# Editing a minibinder against a Spo0A homolog

A phenylalanine sits near the start of a helix in the stage 0 sporulation protein A (Spo0A) homolog from a Clostridia bacterium, with lysines, an isoleucine and a methionine nearby. That protein was the target for a 70-residue minibinder, and each mutant below was built on the best design so far, called the incumbent. All structures and outcomes here were computed with a structural model, so they are plausible predictions that no measurement has confirmed.

Target sequence: MRILIIDDSKFSQITTAKMLRSVIPDIEVIFADDGEQGWQRYREYRPDYVFVDLLMPNMDGQTLIKMIKKDNHEANIVVISADVQHSVRQELEEFGIRAFFNKPFSVEKAQSVAKLIKGDE

Starting binder: MELSDEELEEIRERIDKVADEYVDILEDNDEIFLELYKASEILIAKKNGKFSEDDERVILKAIEIIERLQ

Structure prediction before any mutation:
Amino acid sequence: MRILIIDDSKFSQITTAKMLRSVIPDIEVIFADDGEQGWQRYREYRPDYVFVDLLMPNMDGQTLIKMIKKDNHEANIVVISADVQHSVRQELEEFGIRAFFNKPFSVEKAQSVAKLIKGDE
Amino acid sequence: MELSDEELEEIRERIDKVADEYVDILEDNDEIFLELYKASEILIAKKNGKFSEDDERVILKAIEIIERLQ
Repeated sequence: MRILIIDDSKFSQITTAKMLRSVIPDIEVIFADDGEQGWQRYREYRPDYVFVDLLMPNMDGQTLIKMIKKDNHEANIVVISADVQHSVRQELEEFGIRAFFNKPFSVEKAQSVAKLIKGDE
Repeated sequence: MELSDEELEEIRERIDKVADEYVDILEDNDEIFLELYKASEILIAKKNGKFSEDDERVILKAIEIIERLQ
């Protein structure tokens, strides 16, 4: 399974990957530091799951999610972000994201992701 | 507090290094993990911005943690 983590914080990238690896065996993790790199690496690597931080400089995560869903409406997108307005979360849920988690990402939240992935199999 | 761009970059690099070198300690210690996580978010989001008193407190706590781990 290939996972793309898009976050402008290296600390967040590394710790998110560690949490996911602790509950999901045999994952390949690819990182992207902003939305533009995230779009490039999404197209290059065709990941099974995409983890998106909404609050990034340059291209925000909402724009990135819309671009990915336009390209593939069945893309498995998980959002990990700081507190956002309720309307933003509602809009993303209407785009068909798989889940929304507030930061910080934890082992418990990673377990919720593992259940989603297992349910798809 | 006011930190130069160079000082901010150094602190970010040290936080990132802790994630690389001490990830197992971070996984087993929610309090340390949360404090470093908060600091990392502040430093990335407020790179050229103004730090509130609360933000300063989080950054200073993170520096203390980093120094104890290294």

Mutant 1. If tested, R12K should come out ahead of the starting design. The model could not place the starting binder on the target with any confidence, and the new lysine in the binder's first helix made no consistent contact, so the contacts did not explain the gain. R12K became the incumbent.

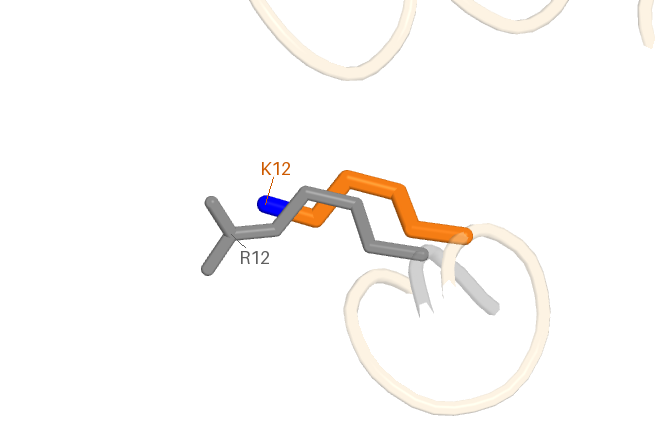
R12K, with the old side chain in gray and the new one in orange; target residues, blue in the close-ups, are too distant to be drawn here. Each close-up shows one of several predicted models, with close polar atoms joined by dashes; the text goes by what most predictions agree on, which may be fewer bonds.

Mutant 2. Per the model, E27F probably boosted affinity by a wide margin. The glutamate, in the binder's second helix, had only grazed the target's K18. The phenylalanine lay against target residues K18, M19 and V107, and the binder's A19 gained a backbone hydrogen bond to K18. A ring likely suited these nonpolar side chains, and the lysine's hydrocarbon stem, better than a charged group did. The edit was kept.

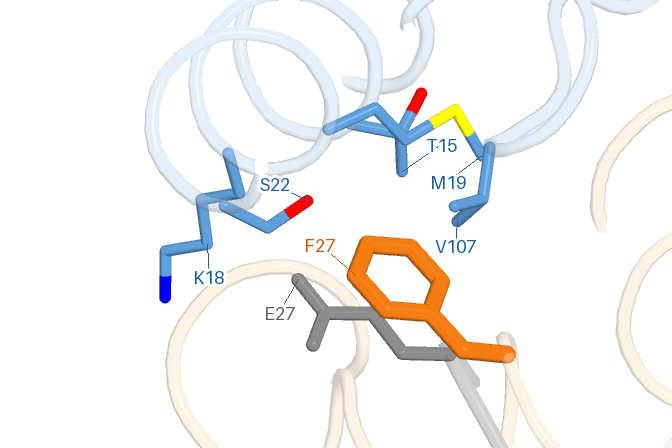
E27F beside the target's T15, K18, M19, S22 and V107.

Mutant 3. With L36R, the binder was predicted to hold the target far less firmly. The leucine, in the third helix, had rested on the target's phenylalanine, F11, whereas the mutant had no reliable binding position. A charge was presumably costly where a hydrophobic side chain had covered the ring. Leucine stayed.

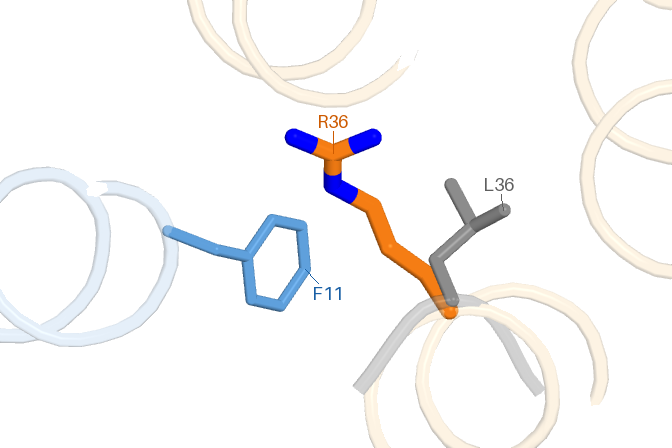
L36R laid onto the earlier design's pose, next to the target's F11.

Mutant 4. After L26I, the modelled binder held on more loosely than the incumbent. The second-helix leucine had also touched the target's F11, but isoleucine found no lasting partner, and the backbone bond from binder A19 to target K18 disappeared. The two side chains are isomers, so the likely issue was shape: isoleucine branches closer to the backbone. The edit was dropped.

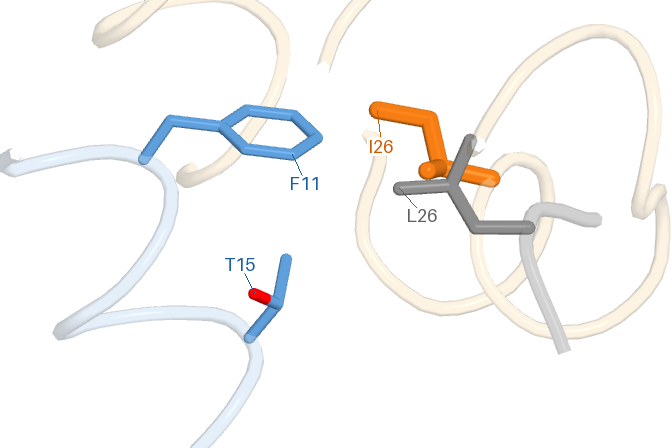
L26I near the target's F11 and T15.

Mutant 5. D20G/Y37I seemed to diminish predicted affinity sharply. The binder's D20, in the first helix, had made a salt bridge and a backbone hydrogen bond to target K18, while Y37, in the third, had lain against target F11, K103 and P104. The model found no convincing arrangement for the mutant. Glycine can destabilize a helix and isoleucine lacks a ring's reach, but this pairing could not separate their effects. Neither was kept.

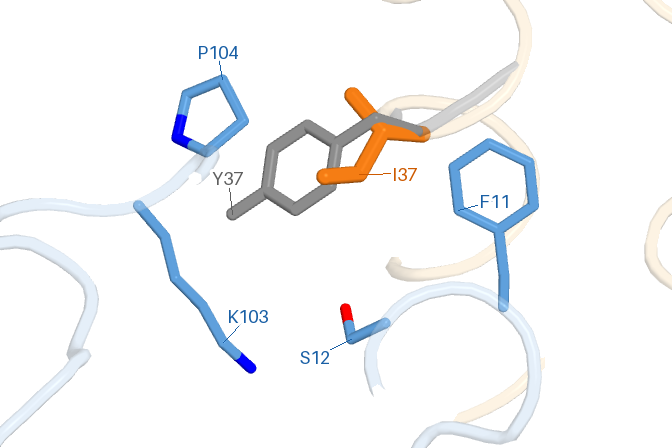
Y37I laid onto the earlier design's pose, with the target's F11, S12, K103 and P104.

Mutant 6. In a test, Y37F would be expected to finish about level with the incumbent. Phenylalanine retained the tyrosine's packing against target K103 and P104, though not against F11. This suggested that the hydroxyl added little in this pose. The incumbent kept its tyrosine.

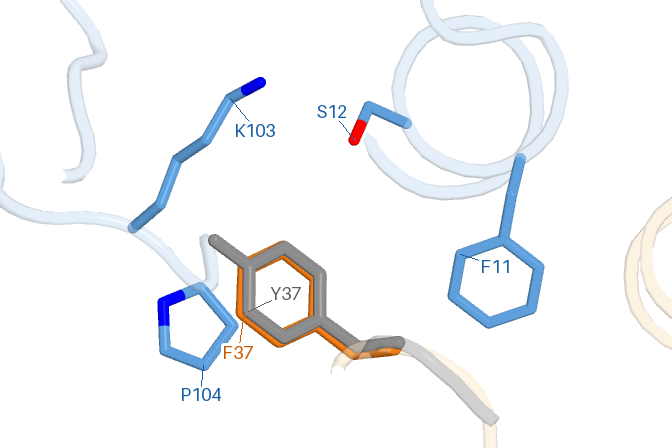
Y37F among the target's F11, S12, K103 and P104.

Mutant 7. According to the model, D20E probably did not alter affinity much. The longer acid gave up the salt bridge to target K18, kept the backbone bond to it and picked up packing against target I14. Either the trade was even or neither contact counted for much. Aspartate remained.

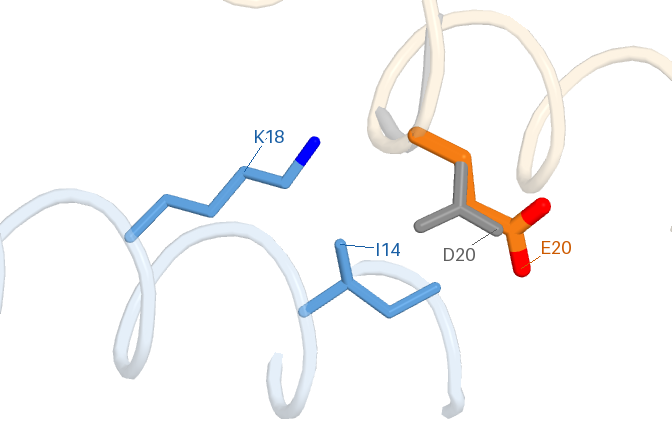
D20E alongside the target's I14 and K18.

Mutant 8. With A19G, the binder held the target less firmly in the prediction. The first-helix alanine had nestled against target F11 and I14, while glycine only brushed those two and K10. The binder shifted, gaining contacts with target S9 and I14 but losing hydrogen bonds to K18 and the F11 backbone. Removing the methyl group may have cost both packing and helix stability, and the edit was discarded.

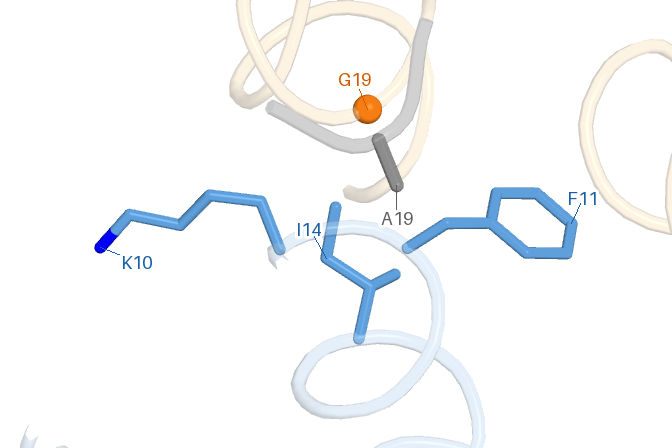
A19G with the old binder laid onto the new pose, near the target's K10, F11 and I14.

Mutant 9. After A19V, the computed grip was far looser than the incumbent's. Valine still touched target F11 and I14, but binder positions 19 and 20 lost their backbone bonds to target K18, D16 lost its bond to the F11 backbone, and L26 came off F11. New contacts, including a salt bridge from binder D24 to K18, did not compensate. With glycine apparently too small and valine too bulky, alanine stayed.

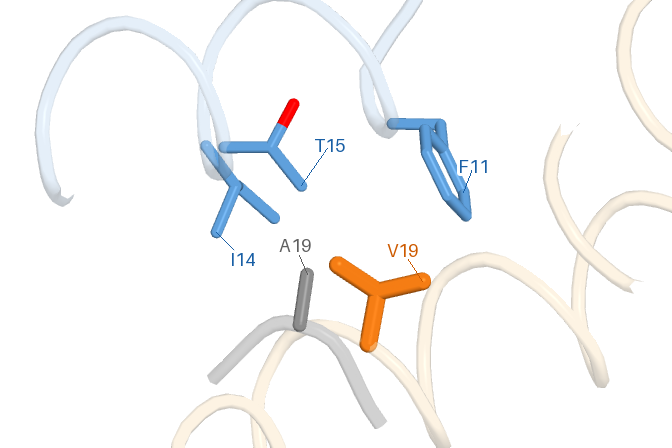
A19V facing the target's F11, I14 and T15.

Mutant 10. S40V seemed to enhance modelled affinity. This third-helix position touched target F11 before and after, but valine offered the ring a nonpolar surface in place of a hydroxyl, a plausible source of the gain. The pose also moved. Binder D16 left target K10 to pack against and hydrogen-bond with S9, and binder A19 exchanged its contacts with target I14 and K18 for one with K10. This mutant became the incumbent.

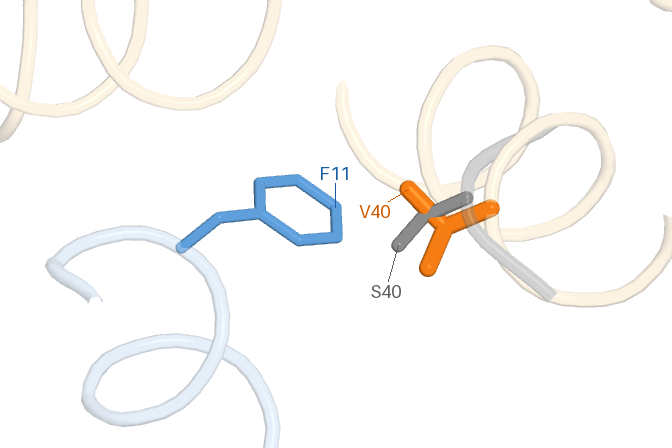
S40V with the old binder laid onto the new pose, beside the target's F11.

Mutant 11. If tested, D16V should fall far behind the incumbent. The first-helix aspartate had hydrogen-bonded to target S9 and the backbone of F11. Valine made no stable contact, and packing was also lost between binder A19 and target K10, and between binder F27 and target K18. A carboxylate suits the exposed backbone NH groups at the start of a helix, which probably explained why valine could not stand in. Aspartate was retained.

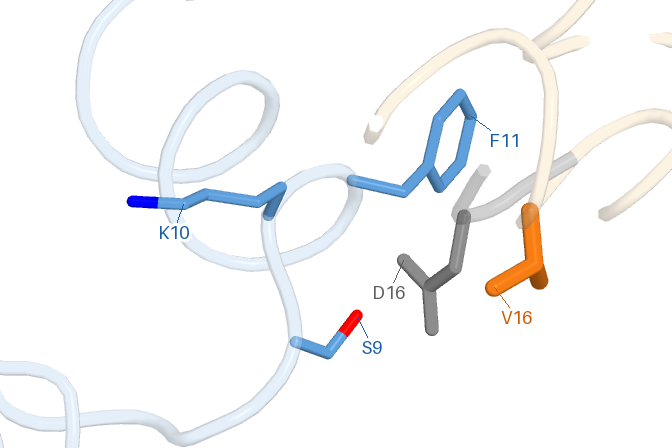
D16V near the target's S9, K10 and F11.

Mutant 12. Per the model, D30Q probably lowered affinity a great deal. The aspartate, in the third helix, had formed a salt bridge with target K18, while neutral glutamine found no regular partner. The binder moved, and its D16 let go of target S9. The charge pair may therefore have helped fix the pose. The edit was dropped.

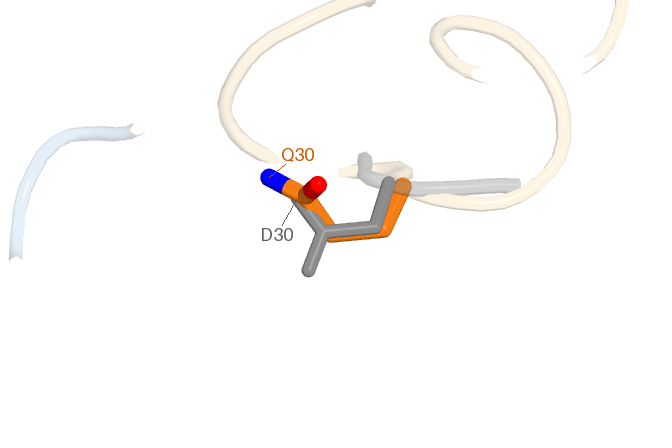
D30Q with the old binder laid onto the new pose and no target residue near enough to draw.

Mutant 13. With F27M, the binder was expected to hold the target about as firmly. By now its F27 lay against target I14, A17, K18 and F31, with a backbone hydrogen bond to K18. Methionine preserved everything except the F31 contact, suggesting that hydrophobic bulk mattered more here than aromaticity. Phenylalanine stayed.

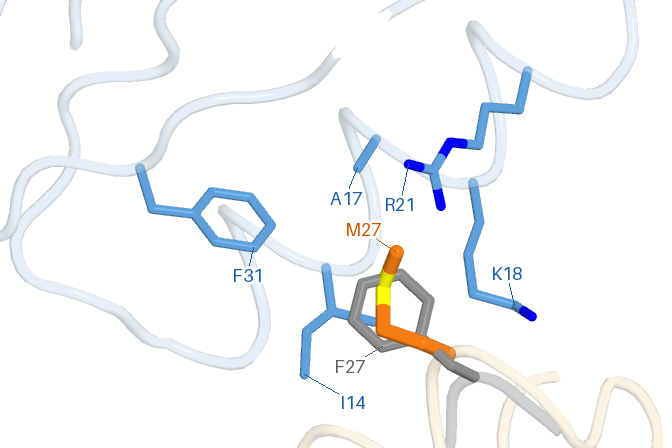
F27M among the target's I14, A17, K18, R21 and F31.

Mutant 14. After Y37I, this time alone, the predicted hold was far looser than the incumbent's. In the current pose, the tyrosine had contacted target T15, M19 and P104 and hydrogen-bonded to the backbone of F105. With isoleucine, the model could not settle on a complex. Since phenylalanine had been tolerated earlier, the position appeared to need a ring's length and flat face. The edit was discarded.

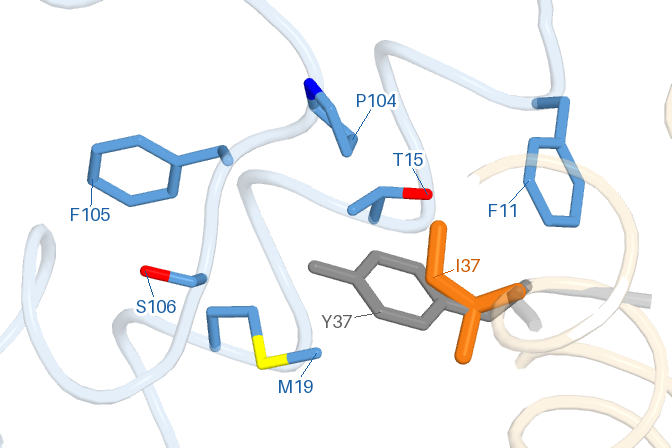
Y37I with the target's F11, T15, M19, P104, F105 and S106.

Mutant 15. V23I seemed to diminish computed affinity. The valine, in the second helix, had touched both K10 and I14 of the target, while isoleucine kept only I14. The added carbon apparently fitted less well between the two, and the incumbent was unchanged.

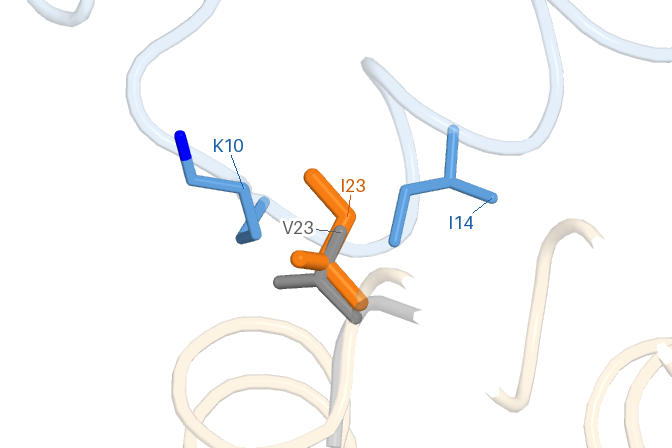
V23I next to the target's K10 and I14.

Mutant 16. If tested, D20K/V23E should come out ahead of the incumbent. The binder's K20 leaned on target K10, as the aspartate had. Its E23 preserved valine's packing against target K10 and I14 and added a salt bridge to K10, while binder D16 gained a hydrogen bond to the K10 backbone. The new charge pair was a plausible cause, but neither edit was tried alone, so neither could take the credit. Both were kept.

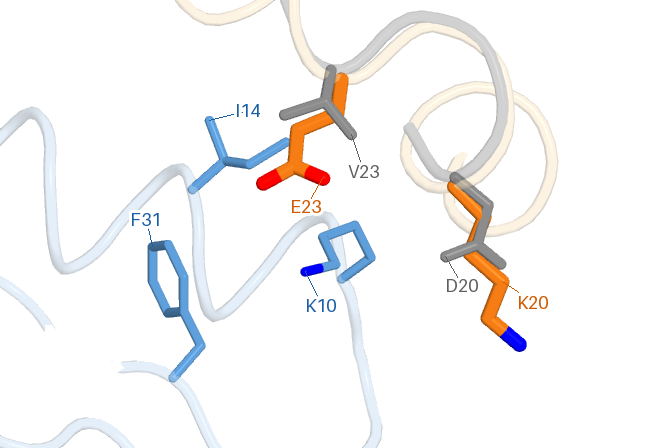
D20K/V23E with the target's K10, I14 and F31.

The best design overall was mutant 16, which carried R12K/D20K/V23E/E27F/S40V. It was predicted to bind far better than the starting design, and its interface was modelled with confidence.

Final binder: MELSDEELEEIKERIDKVAKEYEDILFDNDEIFLELYKAVEILIAKKNGKFSEDDERVILKAIEIIERLQ

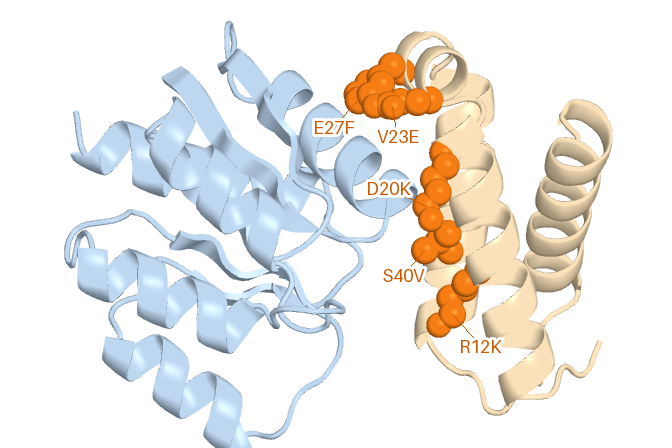
The whole final complex, with the target in pale blue, the binder in pale orange and the side chains that differ from the start as orange spheres.

The predictions favored a binder that surrounded the target's F11 with nonpolar side chains, here I15, A19, L26, F33, L36 and V40. Fit mattered within that group: alanine beat glycine and valine at 19, leucine beat isoleucine at 26, and valine beat serine at 40. Binder position 27 did best with a large hydrophobic residue, phenylalanine or methionine, against target I14, A17 and K18. Position 37 called for an aromatic ring near target P104. The binder's I15, F33, E41 and I44 also touched the target but were never varied.

Around that core, the predictions favored well-placed acids on the binder: D16 at target S9 and the neighboring backbone, D30 opposite target K18, and E23, introduced together with K20, opposite target K10. The changes to avoid were arginine at 36, loss of the acid at 16 or 30, valine at 19, and isoleucine at 23, 26 or 37.